Mutations in a minibinder against a SWIM zinc finger protein

The target is a SWIM zinc finger family protein from an unclassified Endozoicomonas, and the sequence used may be a single domain of it. Its binding site lies mostly on beta strands, which mix acidic, small polar and hydrophobic side chains, and extends onto neighboring loops and a helix.

Target sequence: MHSLNPDLIDLFRAKTAQRGVDYFRRNKVISLELDDETGILSGQVKGSEGRVYLVDIELNPYPDDPAEDAVSGTCTCPIQFNCKHVCALMLRAEKHFGRGSN

Starting design, a 90-residue minibinder: GLNNHIVRVVLKKGSSERVKRIVKDVVREVLRDVKITSPMWIAVFGGPPVISVAVLLKDEDAERYRERLERRLRELGIDASVSIKRMINL

Predicted structure:
Amino acid sequence: MHSLNPDLIDLFRAKTAQRGVDYFRRNKVISLELDDETGILSGQVKGSEGRVYLVDIELNPYPDDPAEDAVSGTCTCPIQFNCKHVCALMLRAEKHFGRGSN
Amino acid sequence: GLNNHIVRVVLKKGSSERVKRIVKDVVREVLRDVKITSPMWIAVFGGPPVISVAVLLKDEDAERYRERLERRLRELGIDASVSIKRMINL
């Protein structure tokens, strides 16, 4: 049983979040890199048929507005924006970097 | 050994489509002998556009390619920030 941060899940539409959680739990996120200078989180996410998508997320794109619209993620998949792969990367990054943070 | 790296070229906000195309072409040229492990993408956020691509590099080669890419862009008069960083394998 894995406890997921509901604040991250709530940034996405329910169906997108459901699919993103599934991808996270199935270990579809295979790489990540956080650039602290730019605030850009990047990662590779496995898709169908052996495809690998590159995801880029700007963390805190609107520092004066911490609302749910703060997610700004792009993906090389056909959806391109705030897709399940973006959600999966955010969840995996929180697991990796969020340990020991408030 | 070869590790995944993320190549990021950060452009000025408002960069033209022509500039973005030139930068993509420069990245392809500089990295022509390097295995590319993702499509090349232009991420457009609330800030400056970022051209990104994942590649397989030896760690010791990353700075050489970064400098080469930065130099080629500077020669073309393109104001951009270039980074190549090793990705964490999961």

All complexes here are computer models, so every binding outcome is a prediction rather than a measurement.

In the starting model, the binder's strands and loops meet the target around its Glu33, Ser42, Leu54 and Asp56, while the binder's C-terminal tail runs beside target Ile30 and Leu32. Each variant is made from the best design so far and compared with it, and its mutations are carried forward only if it ranks higher.

1. Valine 53 to tryptophan, with methionine 87 to glutamine, ranks far lower than the starting design. Binder Val53, in strand 3, only grazes target Leu54, whereas Met87 in the tail lies against target Ser31, Leu32, Glu33, Ser42 and Gly43. The variant has no reliable modeled placement. A bulky indole could disturb the strand, or a polar amide could replace methionine's packing poorly, but the two effects cannot be separated.

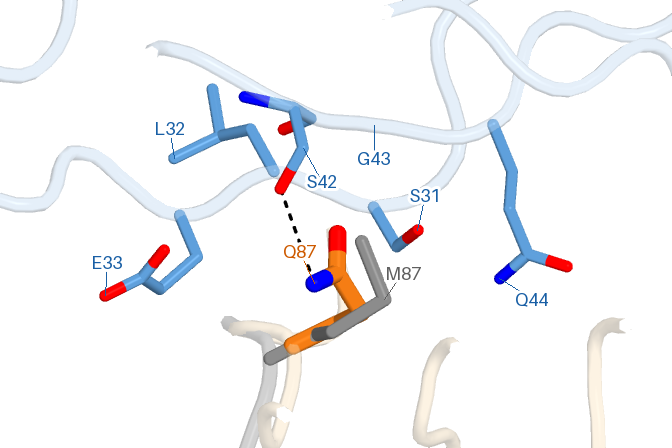
Methionine 87 to glutamine, with the old side chain in gray, the new one in orange, and target Ser31, Leu32, Glu33, Ser42, Gly43 and Gln44 in blue. In every panel, a dashed line is a polar contact in that particular model; the text follows the consensus of the predictions, so the two can differ.

2. Valine 53 to glutamine leaves the ranking about the same. Like valine, the glutamine only brushes target Leu54. Elsewhere, target Gln44 gains a hydrogen bond from binder Ser38 and packing from binder Met87, without evident benefit. Position 53 appears to tolerate a polar side chain, but the starting design is retained.

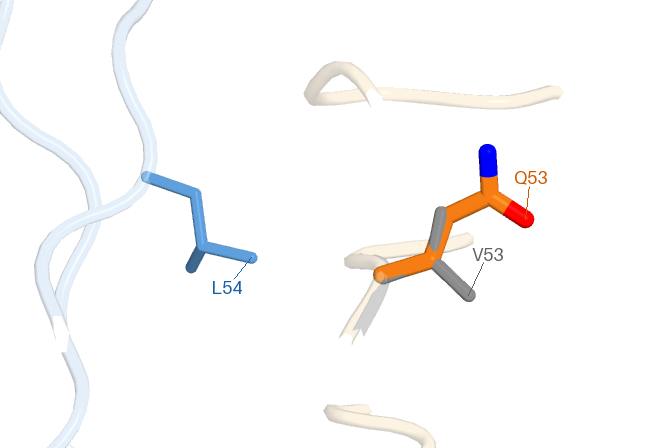
Valine 53 to glutamine, beside target Leu54.

3. With isoleucine 6 to leucine and isoleucine 88 to tyrosine, the variant is expected to be a much weaker binder. Ile6, in binder strand 1, rests on target Glu33, Ser42 and Leu54. Binder Ile88 pairs its backbone with target Leu32 and nestles against Leu32, His96 and Phe97. The variant cannot be placed with confidence, which suggests that at least one of these sites is sensitive to side-chain shape.

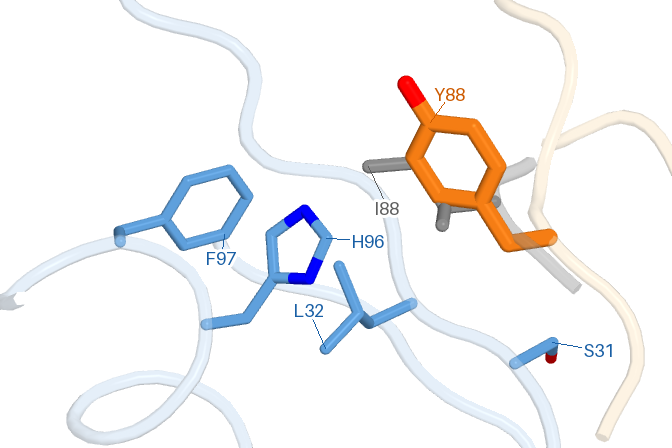
Isoleucine 88 to tyrosine, with the variant overlaid on the earlier pose near target Ser31, Leu32, His96 and Phe97.

4. Asparagine 4 to leucine ranks far lower. Asn4, in binder strand 1, makes only marginal contact with target Gln44, yet the variant yields no dependable complex. So light a contact does not explain the drop. Leucine cannot make side-chain hydrogen bonds, so the amide may matter to the local structure or to its polar surroundings.

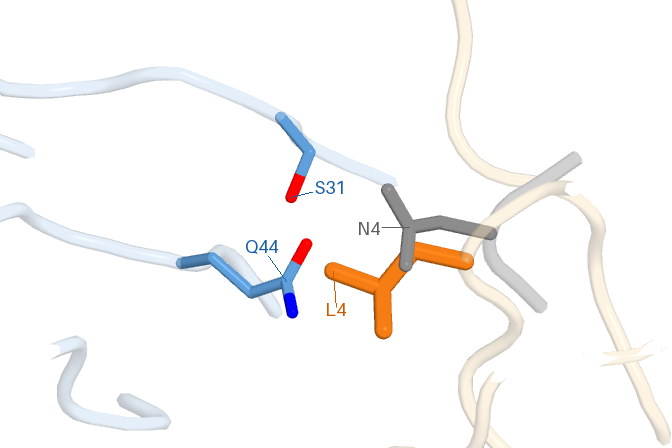
Asparagine 4 to leucine, with the variant overlaid on the earlier pose near target Ser31 and Gln44.

5. Phenylalanine 45 to isoleucine and arginine 86 to methionine together rank about level with the starting design, which stays. From its binder loop, Phe45 covers target Asp56, Ile57, Glu58 and Ser72; isoleucine keeps Glu58 and Ser72 and trades the others for Thr74. Binder position 86, in strand 4, skims target Glu33 with either side chain. An aromatic ring at 45 therefore seems dispensable, at least in this pairing.

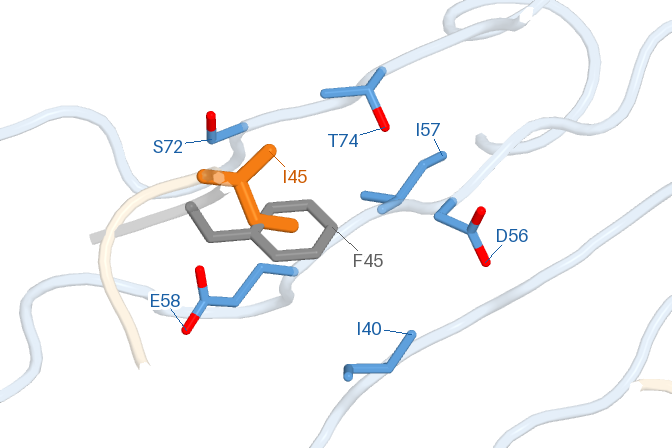
Phenylalanine 45 to isoleucine, among target Ile40, Asp56, Ile57, Glu58, Ser72 and Thr74.

6. Isoleucine 6 to glutamate is expected to make a much weaker binder. The isoleucine sits against target Glu33, Ser42 and Leu54, and no trustworthy arrangement emerges once it is replaced. A likely reason is the loss of a closely fitting hydrophobic group, compounded by placing a negative charge beside target Glu33.

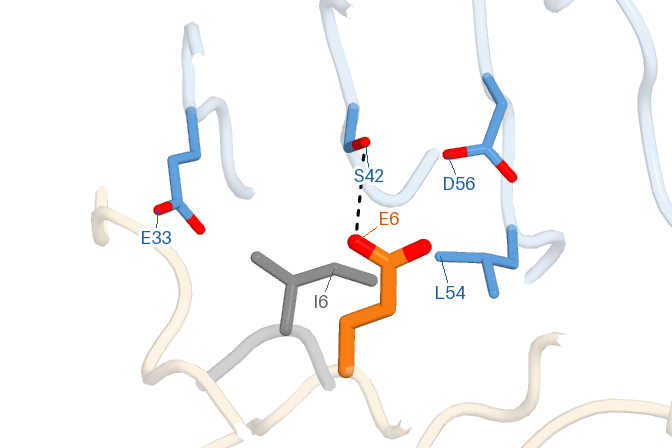
Isoleucine 6 to glutamate, with target Glu33, Ser42, Leu54 and Asp56.

7. Isoleucine 42 to valine, with leucine 69 to isoleucine, ranks higher, and both mutations are carried forward. These binder positions, in strand 2 and helix 2, have no persistent contact with the target before or after. Elsewhere, binder Arg8 loses its salt bridge to target Asp35, so the contacts do not explain the gain. One or both mutations may adjust the binder's internal packing.

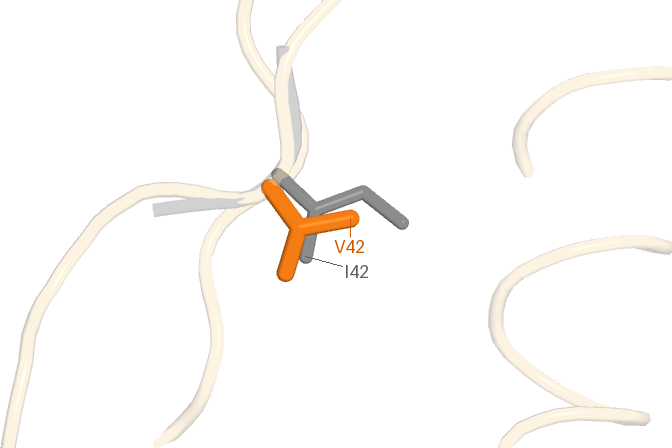
Isoleucine 42 to valine, with no target residue near enough to be drawn.

8. With proline 39 to serine, the variant is expected to be a stronger binder and becomes the best design so far. Pro39, in a binder loop, leans on target Thr76, which serine scarcely reaches. Binder Trp41 also loses its packing against target Gln80. Since contact decreases, the benefit may lie in the backbone, where removing proline's ring could let the loop relax.

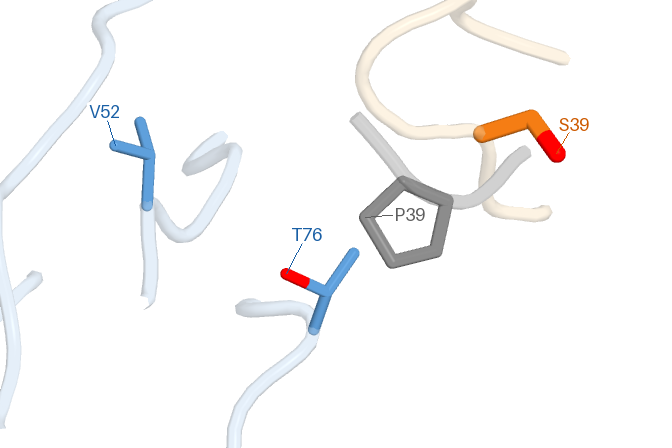
Proline 39 to serine, near target Val52 and Thr76.

9. Isoleucine 88 to methionine and leucine 90 to alanine together rank far lower. The binder's tail keeps its backbone hydrogen bonds to target Leu32 and Ile30, but Met88 misses target Phe97, and the short Ala90 gives up target Ser31 and Leu32. New packing of binder Trp41 on target Gln80 and binder Phe45 on target Ser72 does not compensate. Backbone pairing alone seems insufficient for the tail, though neither mutation can be singled out.

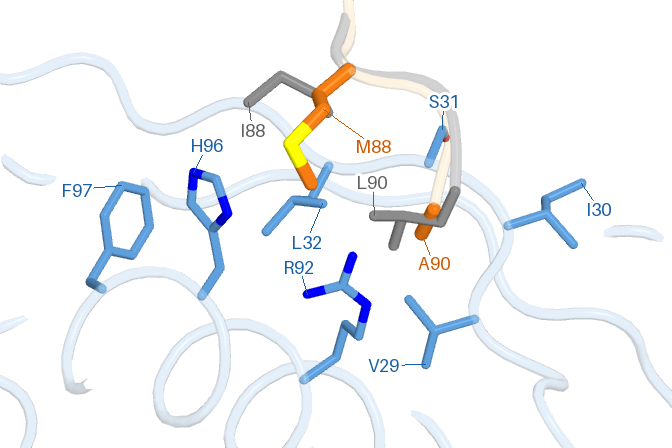
Leucine 90 to alanine and isoleucine 88 to methionine, with target Val29 through Leu32, Arg92, His96 and Phe97.

10. Arginine 86 to tyrosine ranks lower. Either side chain has only a glancing contact with target Glu33, but the neighboring binder Met87 loses its packing on that residue, and binder Val50 comes away from target Ile40. The cost may be indirect, with the rigid aromatic ring shifting how strand 4 and the tail sit.

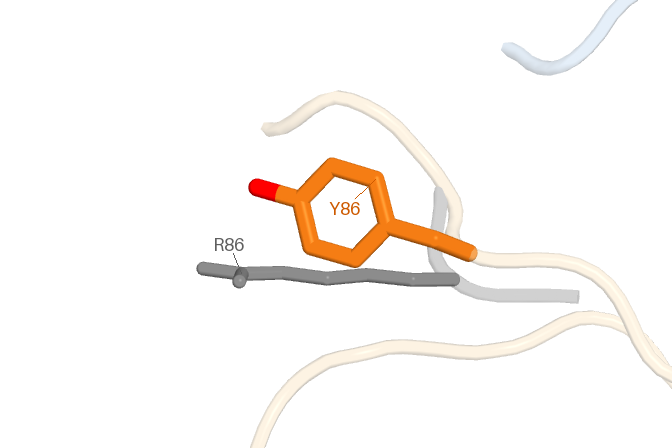
Arginine 86 to tyrosine, with no target residue close enough to show.

11. Arginine 8 to glutamine, combined with alanine 54 to phenylalanine, is expected to give a much weaker binder. In the best design so far, Arg8 on strand 1 hydrogen bonds to target Ser42 and the Glu33 backbone, and in this comparison it forms salt bridges with both Glu33 and Asp35. The shorter, neutral glutamine makes only faint contacts. Binder Phe54, in strand 3, presses on target Leu54, which alanine hardly reached, while binder Ile6 loses target Ser42 and Leu54 and binder Thr37 loses its hydrogen bond to target Gln44. Lost charge pairing and crowding are both plausible causes.

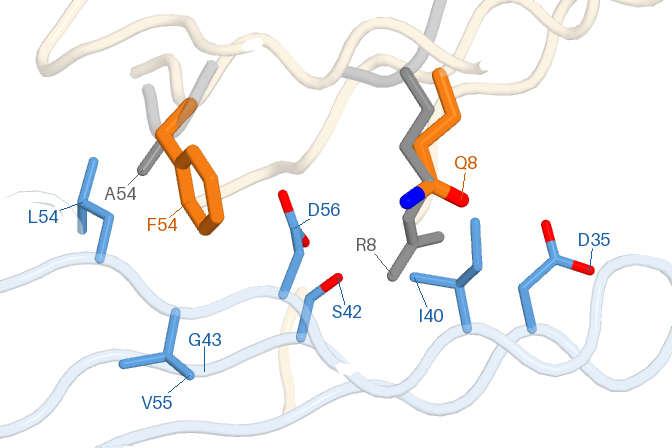
Arginine 8 to glutamine and alanine 54 to phenylalanine, with target residues including Asp35, Ile40, Ser42, Leu54 and Asp56.

12. The variant carrying valine 50 to phenylalanine and leucine 90 to glutamate ranks far lower. Phe50, in binder strand 3, retains valine's contact with target Ile40 and adds Asp56. Binder Glu90 keeps its backbone bond and packing with target Ile30 and forms a salt bridge with Arg92, but abandons Val29, Ser31 and Leu32. The ion pair may be poor compensation for leucine's hydrophobic packing, although the larger residue at 50 could also contribute.

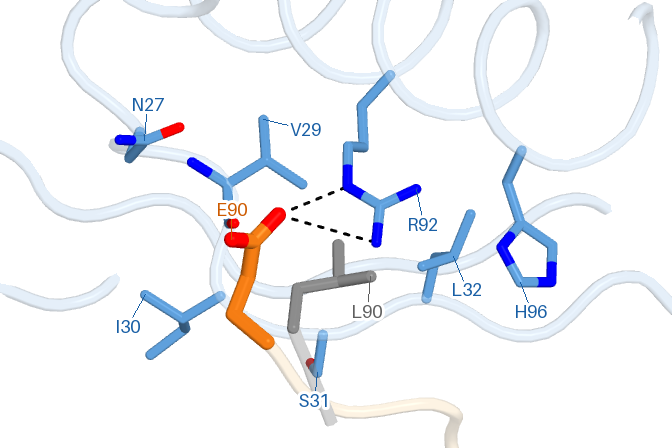
Leucine 90 to glutamate, with target Asn27, Val29 through Leu32, Arg92 and His96.

13. Alanine 54 to proline, with arginine 86 to lysine, is expected to produce a much weaker binder. Binder Ala54 lightly touches target Gln44 and Leu54; proline settles against Leu54, while binder Ile6 loses target Ser42. Lysine preserves the charge at 86 and its slight contact with target Glu33. Proline is the likelier cause, since it lacks the backbone amide hydrogen used in strand pairing, but it is not tested alone.

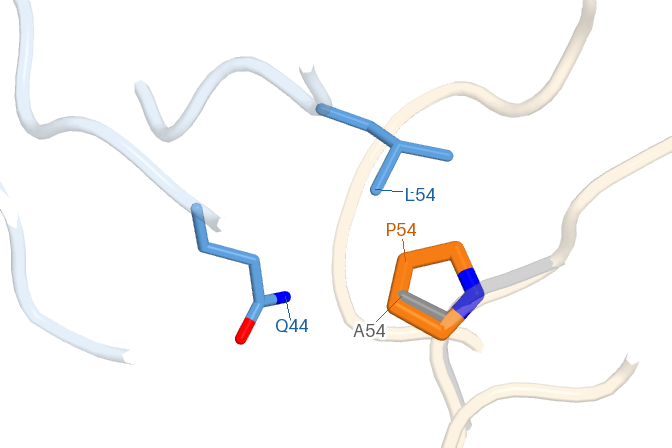
Alanine 54 to proline, beside target Gln44 and Leu54.

14. Methionine 87 to glutamate and isoleucine 88 to tyrosine send the ranking far lower. The original binder residues together span the target from Ser42 and Gly43, across Leu32 and Glu33, to His96 and Phe97. Their replacements leave the binding geometry uncertain. Glutamate may be repelled by target Glu33, and tyrosine may fit poorly against the target helix.

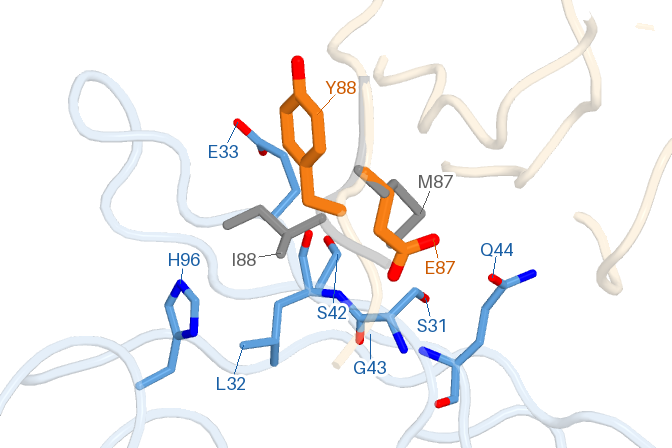
Methionine 87 to glutamate and isoleucine 88 to tyrosine, overlaid on the earlier pose with target Ser31 through Glu33, Ser42 through Gln44, and His96.

15. Isoleucine 6 to leucine, on its own, ranks far lower. Leucine still meets target Leu54 but loses Glu33 and Ser42. Binder Arg8 also loses its hydrogen bond to the target Glu33 backbone, and binder Met87 leaves target Ser42. Because the two side chains are isomers, the result points to shape: isoleucine's branch near the backbone seems to fill this site and help seat its neighbors. This mutation could by itself account for variant 3.

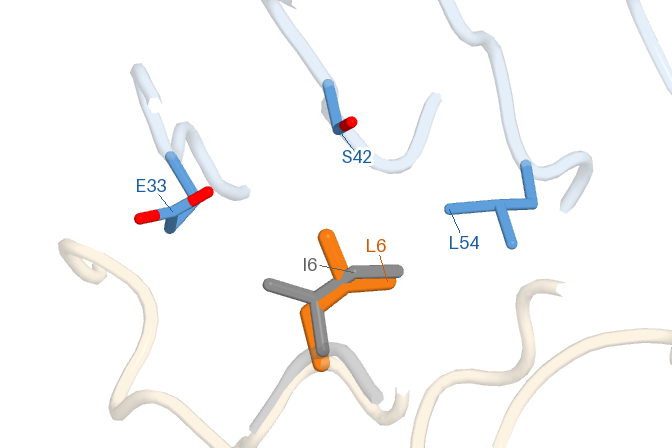
Isoleucine 6 to leucine, with target Glu33, Ser42 and Leu54.

16. With serine 39 to glutamate and isoleucine 88 to arginine, the variant is expected to be a weaker binder. Binder Glu39 makes fuller contact with target Thr76 than serine does. Binder Arg88 holds the backbone bond to target Leu32 and packs against Leu32 and His96, but loses Phe97. Binder Trp41 and Phe45 pick up target Gln80 and Ser72, respectively. The resemblance to variant 9 suggests that reaching Phe97 matters, though both variants contain a second mutation.

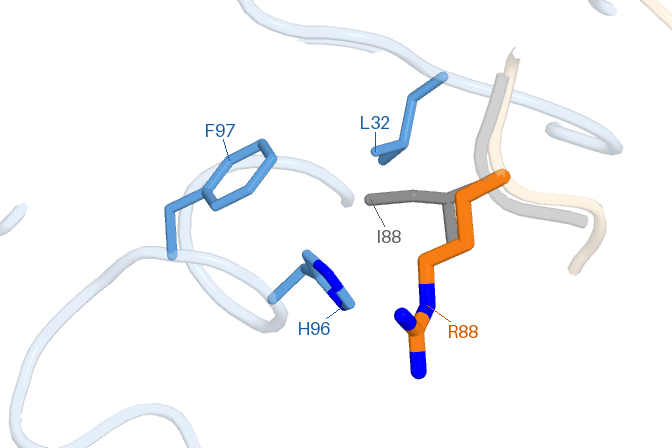
Isoleucine 88 to arginine, with target Leu32, His96 and Phe97.

17. Tryptophan 41 to asparagine, with valine 53 to glutamine, ranks higher, and both mutations are kept. Trp41, in binder strand 2, touched the target in the starting model but has no stable contact in the best design so far. Asparagine hydrogen bonds to target Asp56 and to the backbones of Leu54 and Thr74, and packs against Leu54, Thr74 and Thr76. Binder position 53 still only grazes target Leu54, and binder Met87 loses target Ser42. The compact amide at 41 probably drives the gain, since glutamine at 53 made little difference in variant 2, albeit in an earlier design.

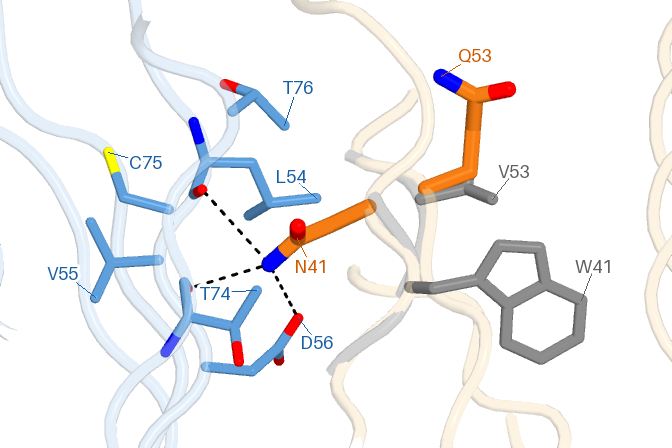
Tryptophan 41 to asparagine and valine 53 to glutamine, with the old binder overlaid on the new pose near target Leu54 through Asp56 and Thr74 through Thr76.

The best design overall is variant 17, which carries proline 39 to serine, tryptophan 41 to asparagine, isoleucine 42 to valine, valine 53 to glutamine and leucine 69 to isoleucine. It ranks far higher than the starting design, and its interface is modeled with confidence.

Final sequence: GLNNHIVRVVLKKGSSERVKRIVKDVVREVLRDVKITSSMNVAVFGGPPVISQAVLLKDEDAERYRERIERRLRELGIDASVSIKRMINL

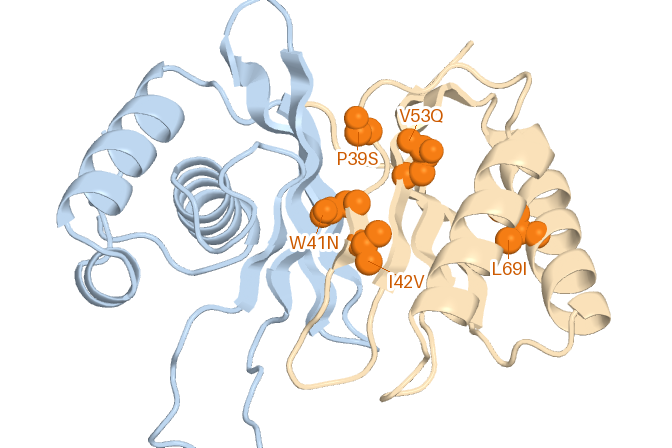
The whole final complex, with the target in pale blue, the binder in pale orange and the side chains that differ from the start as orange spheres.

Against this target, the predictions favor closely fitted hydrophobic side chains alongside well-placed hydrogen bonds. On binder strand 1, the clearest preferences are isoleucine at 6, where even leucine fares badly, and asparagine at 4, which hydrogen bonds to target Gln44 in the final model. Arginine at 8 complements target Glu33 and Ser42, and asparagine at 41 suits Asp56 and the nearby target backbone, though both conclusions rest on paired mutations.

In the binder's tail, the predictions favor hydrophobic Met87, Ile88 and Leu90, which combine backbone pairing to target Ile30 and Leu32 with packing that reaches the target helix. Every variant altering them ranks lower, although none changes just one residue. Positions 45 and 53 allow some variation, serine is preferred to proline at 39, and conservative changes away from the interface can help. The models argue against leucine at 4, a different shape or a negative charge at 6, and tyrosine at 86. With less certainty, they also disfavor a bulky residue or proline at binder position 54, and polar, charged or shortened side chains in the tail.